Designing a nanobody against 4a-hydroxytetrahydrobiopterin dehydratase

A proline at the start of a helix marks this site on 4a-hydroxytetrahydrobiopterin dehydratase from Aquificaceae. Beyond it, the helix presents a glutamate, a lysine and nonpolar leucines. All structures and effects on binding described here come from computation, not from experiment.

Target sequence: MSAEGKPKVYTPEELKSILSELPEWKLQDGYLTREIRLKNFTQVMMLLNAIAYLAEAYWHHPDVCLGFKHMVIKLKTHELDAITERDCILAKEIERLISLYQSRQ

Starting nanobody: QVQLAESGGGLVQPGGSLRLSCSASGGYDSIIIMGWYRQAPGKQRELVASIIMFKRAVTNYADSVKGRFTISRDNVEKRVYLEMNNLKPEDTAVYYCNAFQIGAEYWGQGTQVTVSS

Computed backbone of the complex, before any changes:
């Protein structure tokens, strides 16, 4: 078993601590989920591209659903059917993008 | 709003067993972690056992109860249990059910467990 590619599965207390830093996210159908409304479609597409960059850089990819002014971001580590360190790290980076992006607009 | 109700506490002799039950209403499916905590008089509340509510459950236990206590769940009945075996006087405390969802934490009213001869 290769430990270098395997993400950390949290203990209950560790997961609680990490998720307490992500109050805008929730668990839906086993996914760590973020729903966001945006000003216009340009913002939707620009945020999607920024998320795509992060996903490639961290080599961890969310499922993303798009609407005209709406985005739903879903994260899970599929091979473990769990929320892992990879999901939470990426969620934190995405939340940083959302916060910065909305404050400029 | 999640509401938690504990049951199953009582008086037992050392070496005895009890099963605590915690029912969750008003949001069971959104709960990420459930757990049991206990508080003896004059002491801080401490974790006893916890369980991540994913499809494949991950559990954790305080060292003092490992091998004696078992946390489990029933997703159909929307309950979490604490099976307590080989009880000792130091297990005497009020036991609280706890539920965590992102942005909120909920507690039950507590149920007294007394281990005394």
């Amino acid at each position: 078993m290769s430990a270098e590619g395997k993400p950390k599965v949290y203990t209950p207390e560790e997961l609680k601590s990490i998720l307490s830093e992500l109050p805008e996210w929730k668990l839906q159908d086993g996914y760590l989920t973020r729903e966001i409304r945006l000003k216009n479609f340009t913002q939707v597409m620009m945020l999607l591209n920024a998320i795509a960059y992060l996903a490639e850089a961290y080599w961890h990819h969310p499922d993303v659903c798009l609407g005209f002014k709406h985005m739903v971001i879903k994260l899970k580590t599929h091979e473990l059917d769990a929320i892992t360190e990879r999901d939470c790290i990426l969620a934190k980076e995405i939340e940083r993008l959302i916060s910065l992006y909305q404050s400029r607009q | 709003q999640v509401q938690l109700a504990e049951s199953g506490g009582g008086l037992v002799q050392p070496g005895g067993s009890l099963r605590l039950s915690c029912s969750a209403s008003g949001g069971y499916d959104s709960i990420i972690i459930m757990g049991w905590y206990r508080q003896a008089p004059g002491k801080q509340r401490e974790l006893v056992a916890s369980i991540i509510m994913f499809k494949r459950a991950v559990t954790n236990y305080a060292d003092s109860v490992k091998g004696r206590f078992t946390i489990s769940r029933d997703n159909v009945e929307k309950r979490v249990y604490l099976e307590m075996n080989n009880l000792k006087p130091e297990d005497t405390a009020v036991y609280y059910c706890n539920a965590f969802q992102i942005g909120a934490e909920y507690w039950g009213q507590g149920t007294q467990v007394t281990v005394s001869s």

In the starting model, the binder's I33, S50, I52 and N60 surround that proline, P12. The binder's I32, F54, F100 and I102 cover a neighbouring patch that includes target L15, L19 and L27. Each variant is made from, and compared with, the baseline, meaning the best design so far.

Q: What does I52Y in CDR2 do?

A: Predicted binding is weaker, and the baseline stands. I52 rests against target P12 and L15, whereas the tyrosine variant cannot be placed reliably. A large aromatic ring may not fit so close to the start of the helix.

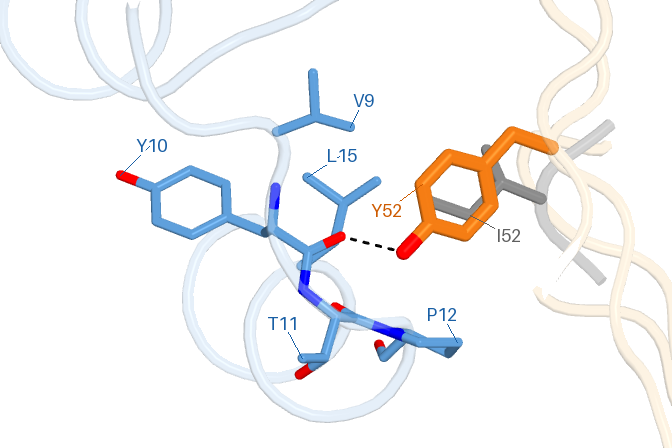
I52Y near target P12 and L15, with the old side chain gray, the new one orange and target residues blue. In every panel, a dashed line is a polar contact in that particular model; some don't hold up in repeat predictions, and the text doesn't count them.

Q: How does I102V in CDR3 fare?

A: Computed binding goes down sharply, so I102 stays. The isoleucine touches target L19, P23, W25 and K26, and with valine no dependable pose emerges. Valine keeps the branching but is one carbon shorter, which suggests that reach matters in this largely nonpolar patch.

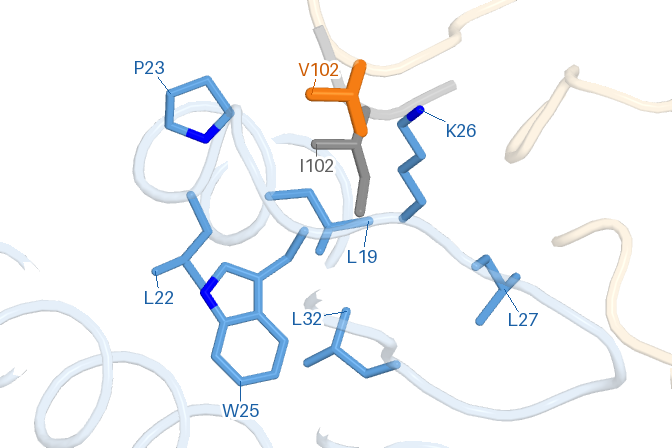
I102V beside target L19, P23, W25 and K26.

Q: What follows from K55R in CDR2?

A: Predicted binding is about the same, and the baseline keeps K55. Lysine only grazes target D81, while arginine lies against it and forms a salt bridge. The cost of drawing both charges out of water may offset their attraction.

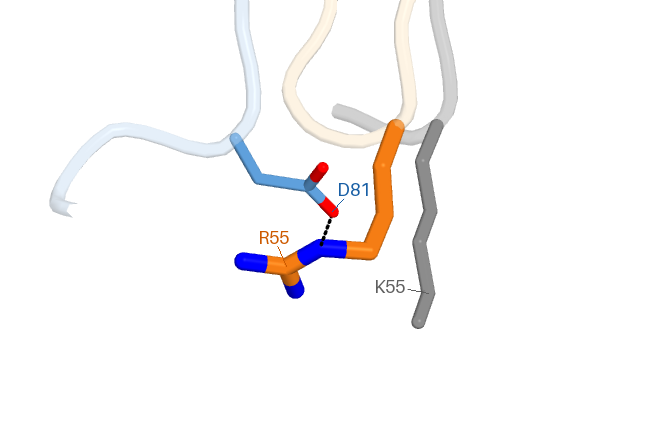
K55R next to target D81.

Q: What is the effect of S50G in CDR2?

A: The modelled interface deteriorates severely, and serine is retained. S50 sits against target P12 and hydrogen-bonds to E13, but the glycine variant has no convincing placement. Removing the side chain probably sacrifices both interactions and may also loosen the backbone.

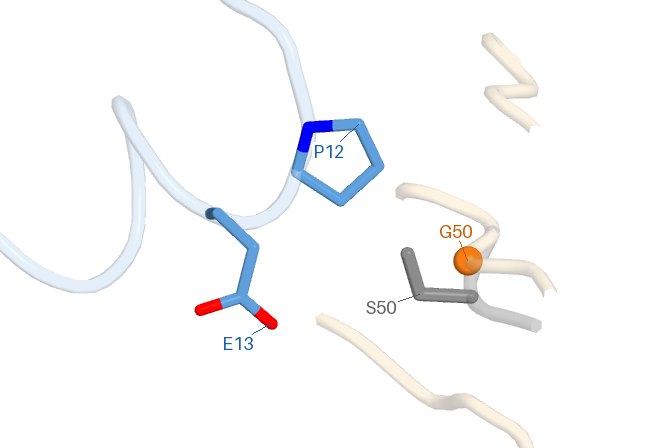
S50G with target P12 and E13.

Q: How does I102M compare with the baseline?

A: Predicted binding is weaker, and the substitution is dropped. Isoleucine's fit against target L19, P23, W25 and K26 gives way to an uncertain pose. Methionine is also nonpolar, but its flexible, unbranched chain may fill this space less snugly.

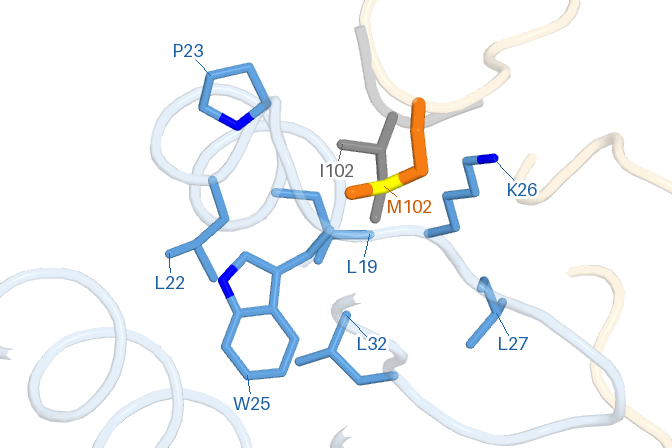
I102M among target L19, P23, W25 and K26.

Q: What happens with I32D in CDR1?

A: Computed binding goes down steeply, leaving the baseline as it is. The binder's I32 lies on target L19 and L27, and the aspartate variant cannot be positioned with confidence. Leucines offer a carboxylate no polar partner, so burying the charge is probably costly.

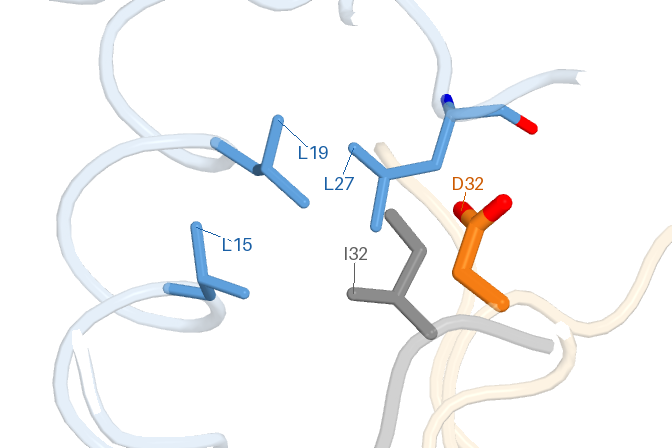
I32D facing target L15, L19 and L27.

Q: What does R56I in CDR2 change?

A: Predicted binding is much weaker, so the variant is set aside. R56 only brushes target L80, yet isoleucine leaves the complex without a reliable pose. So faint a contact does not explain a loss this large.

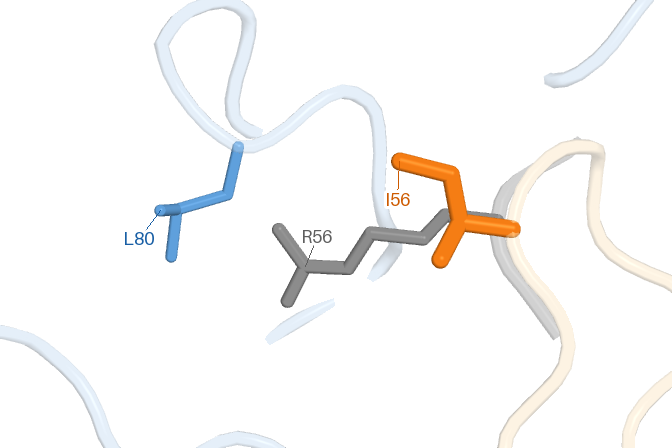
R56I near target L80.

Q: How does the design respond to I33W in CDR1?

A: The modelled interface deteriorates greatly, and I33 remains. Isoleucine nestles among target P12, L15 and K16, while the tryptophan variant finds no trustworthy arrangement. Its bulky rings likely need more room than the helix face allows.

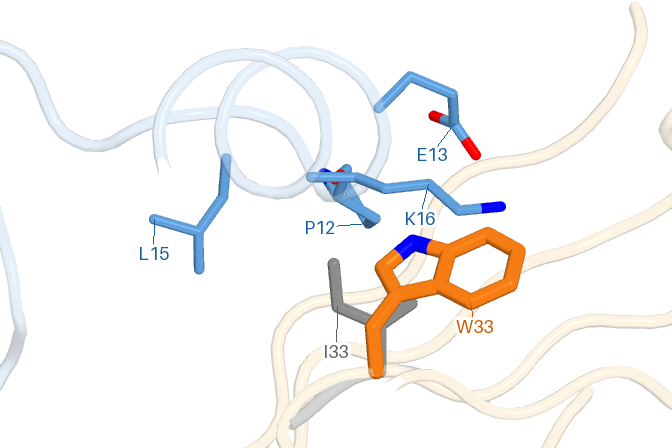
I33W, with the variant laid onto the earlier design's pose, beside target P12, E13, L15 and K16.

Q: What comes of I102L?

A: Computed binding goes down by a wide margin, and the baseline holds. The contacts of I102 with target L19, P23, W25 and K26 have no dependable counterpart in the variant. Leucine matches isoleucine in size but branches farther out. Together with valine and methionine, it suggests that this patch selects for both length and branch position.

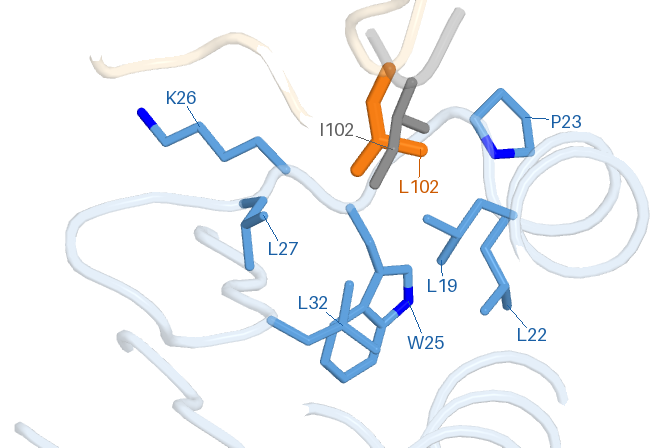
I102L alongside target L19, P23, W25 and K26.

Q: How does R56Y fare?

A: The modelled interface improves, and R56Y enters the baseline. Arginine skims target L80, and tyrosine skims both L80 and D81. These light contacts do not account for the gain, although a flat ring may suit this loop better than flexible arginine or short, branched isoleucine.

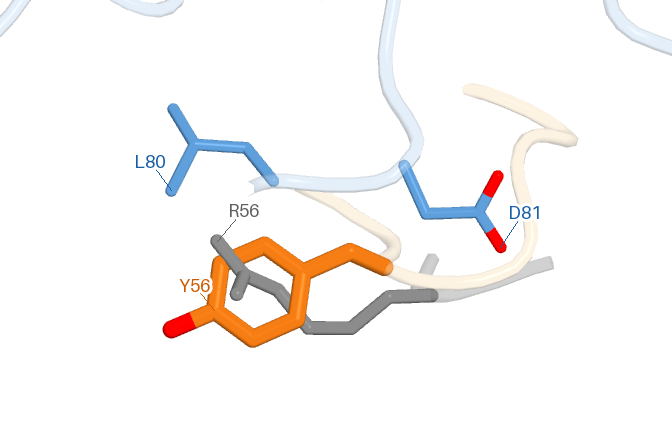
R56Y beside target L80 and D81.

Q: What does F100E in CDR3 do?

A: Predicted binding is far weaker, so the substitution is discarded. F100 lies across target K16 and L19, whereas the glutamate variant has no settled placement. Glutamate could in principle pair with lysine, but the ring's cover of the leucine and the lysine's hydrocarbon stem seems to matter more.

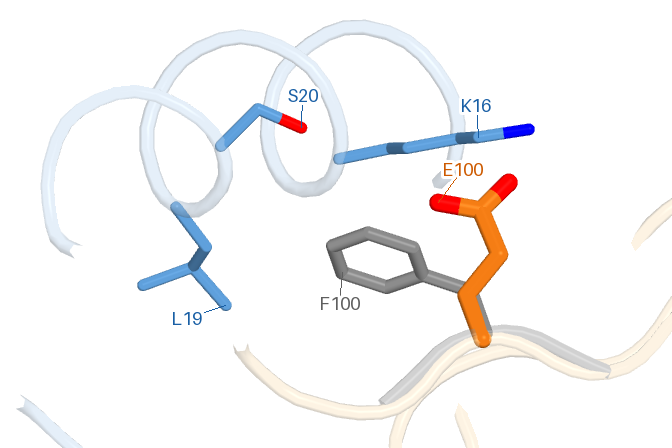
F100E, with the variant laid onto the earlier design's pose, near target K16, L19 and S20.

Q: What is the effect of I33T?

A: Computed binding is essentially unchanged, and the baseline keeps I33. Threonine still meets target P12 but gives up isoleucine's packing against L15 and K16. This position appears to tolerate a smaller, more polar side chain much more readily than the bulk of tryptophan.

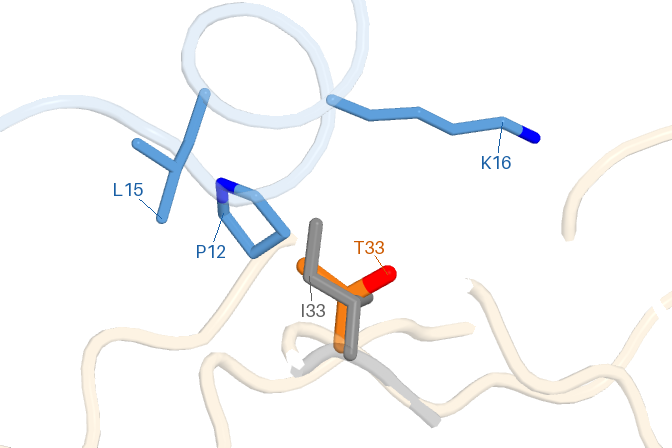
I33T with target P12, L15 and K16.

Q: What happens with I52T?

A: Predicted binding is stronger, and I52T joins R56Y in the baseline. Threonine keeps the contact with target P12 and loses the one with L15, as does the binder's I33. Meanwhile, the binder's Y56 now presses against target V9 and L80. A smaller side chain may let CDR2 settle closer to those loop residues, so the benefit could arise away from the substitution itself.

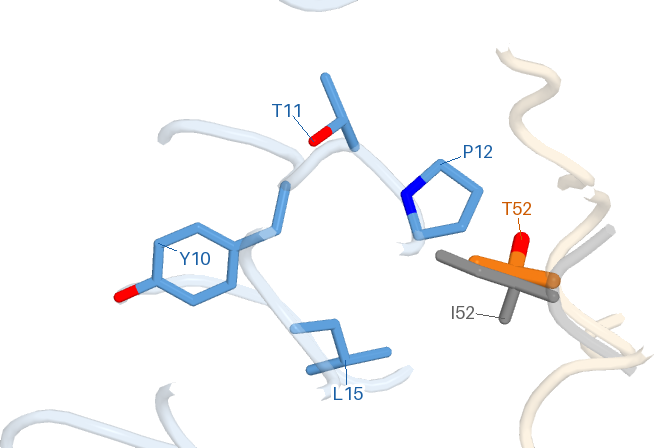
I52T near target Y10, T11, P12 and L15.

Q: How does E105Q in CDR3 compare with the baseline?

A: The modelled interface deteriorates, and E105 is kept. Glutamate forms a salt bridge with target K16. With glutamine, the nanobody adopts a different pose in which Q105 just reaches target Y53. Since the two side chains are similar in shape, the charge probably helps to orient the binder.

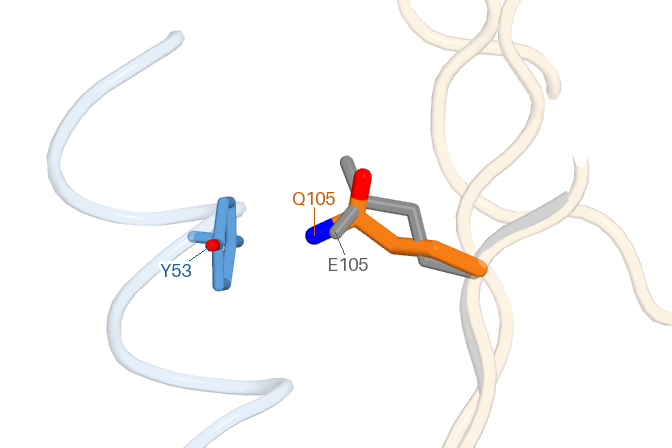
E105Q near target Y53, with the old binder laid onto the new pose.

Q: What follows from F100Q?

A: Computed binding goes down heavily, and the variant is not carried forward. Phenylalanine covers target K16 and L19, but glutamine yields no credible pose. As neutral glutamine and charged glutamate both fare badly, the missing nonpolar ring is the likelier common cause.

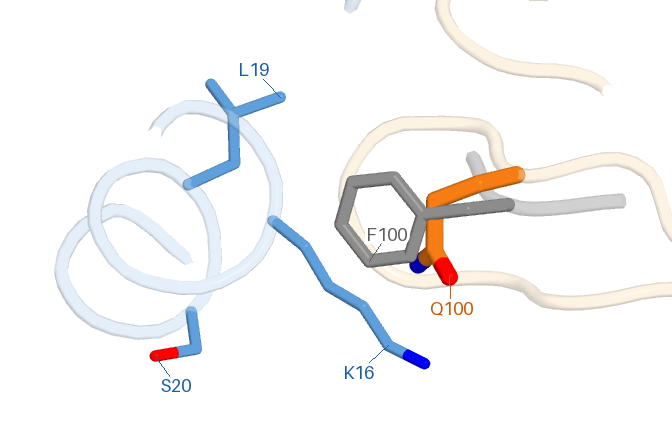
F100Q facing target K16, L19 and S20.

Q: What does F100W change?

A: Computed binding goes up, and F100W becomes part of the baseline. Tryptophan preserves the packing against target K16 and L19 and extends it to S20, although the binder's I102 no longer rests on target K26. The broader aromatic face plausibly helps by covering more of the helix.

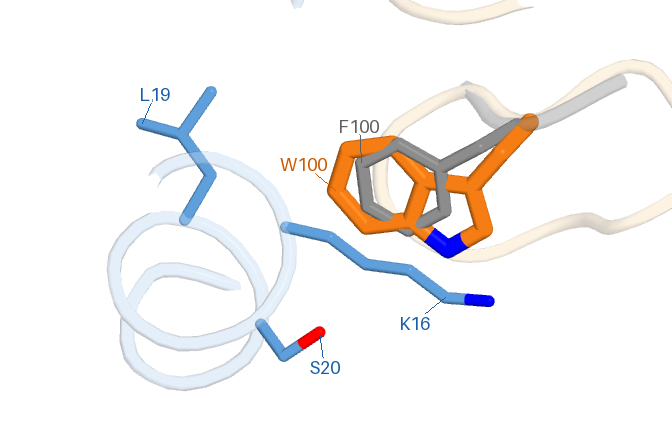
F100W beside target K16, L19 and S20.

Q: How does T52L fare?

A: Predicted binding is weaker, so T52 stays. Threonine contacts target P12, and leucine adds target L15, but the binder's I32 loses its own packing against L15. The larger residue may displace its neighbours, consistent with threonine outperforming isoleucine, and isoleucine outperforming tyrosine.

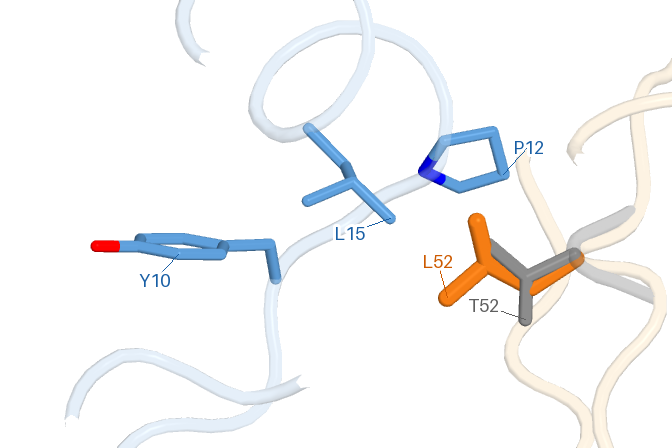
T52L with target Y10, P12 and L15.

The best design overall is I52T+R56Y+F100W. Its interface is modelled with confidence, and its predicted binding is much stronger than that of the starting nanobody.

Final sequence: QVQLAESGGGLVQPGGSLRLSCSASGGYDSIIIMGWYRQAPGKQRELVASITMFKYAVTNYADSVKGRFTISRDNVEKRVYLEMNNLKPEDTAVYYCNAWQIGAEYWGQGTQVTVSS

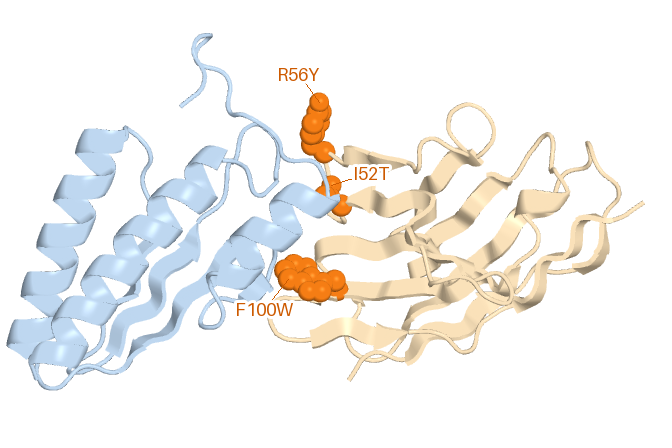
The whole final complex, with the target pale blue, the binder pale orange and the side chains that differ from the start as orange spheres.

The predictions favor a binder that covers the target's leucines with well-fitted nonpolar side chains. That means isoleucine at binder position 32 against target L15, L19 and L27, isoleucine specifically at 102 against L19, P23 and W25, and an aromatic residue at 100, preferably tryptophan, across K16, L19 and S20. The binder's F54 also sits on this patch, though no variant tests it.

Around target P12, they favor a small side chain at binder position 52, with threonine the best of those tried, while 33 accepts isoleucine or threonine. Tyrosine is preferred at binder position 56, beside target V9 and L80. The helix's charged residues call for polar partners: the binder's S50, along with the untested N60, hydrogen-bonds to target E13, and its E105 pairs with target K16. An added salt bridge to target D81 brings no clear predicted gain.

On the binder, the predictions argue against a negative charge at 32, large rings at 33 or 52, leucine at 52, glycine at 50, isoleucine at 56, glutamate or glutamine at 100, loss of the charge at 105, and even conservative substitutions at 102.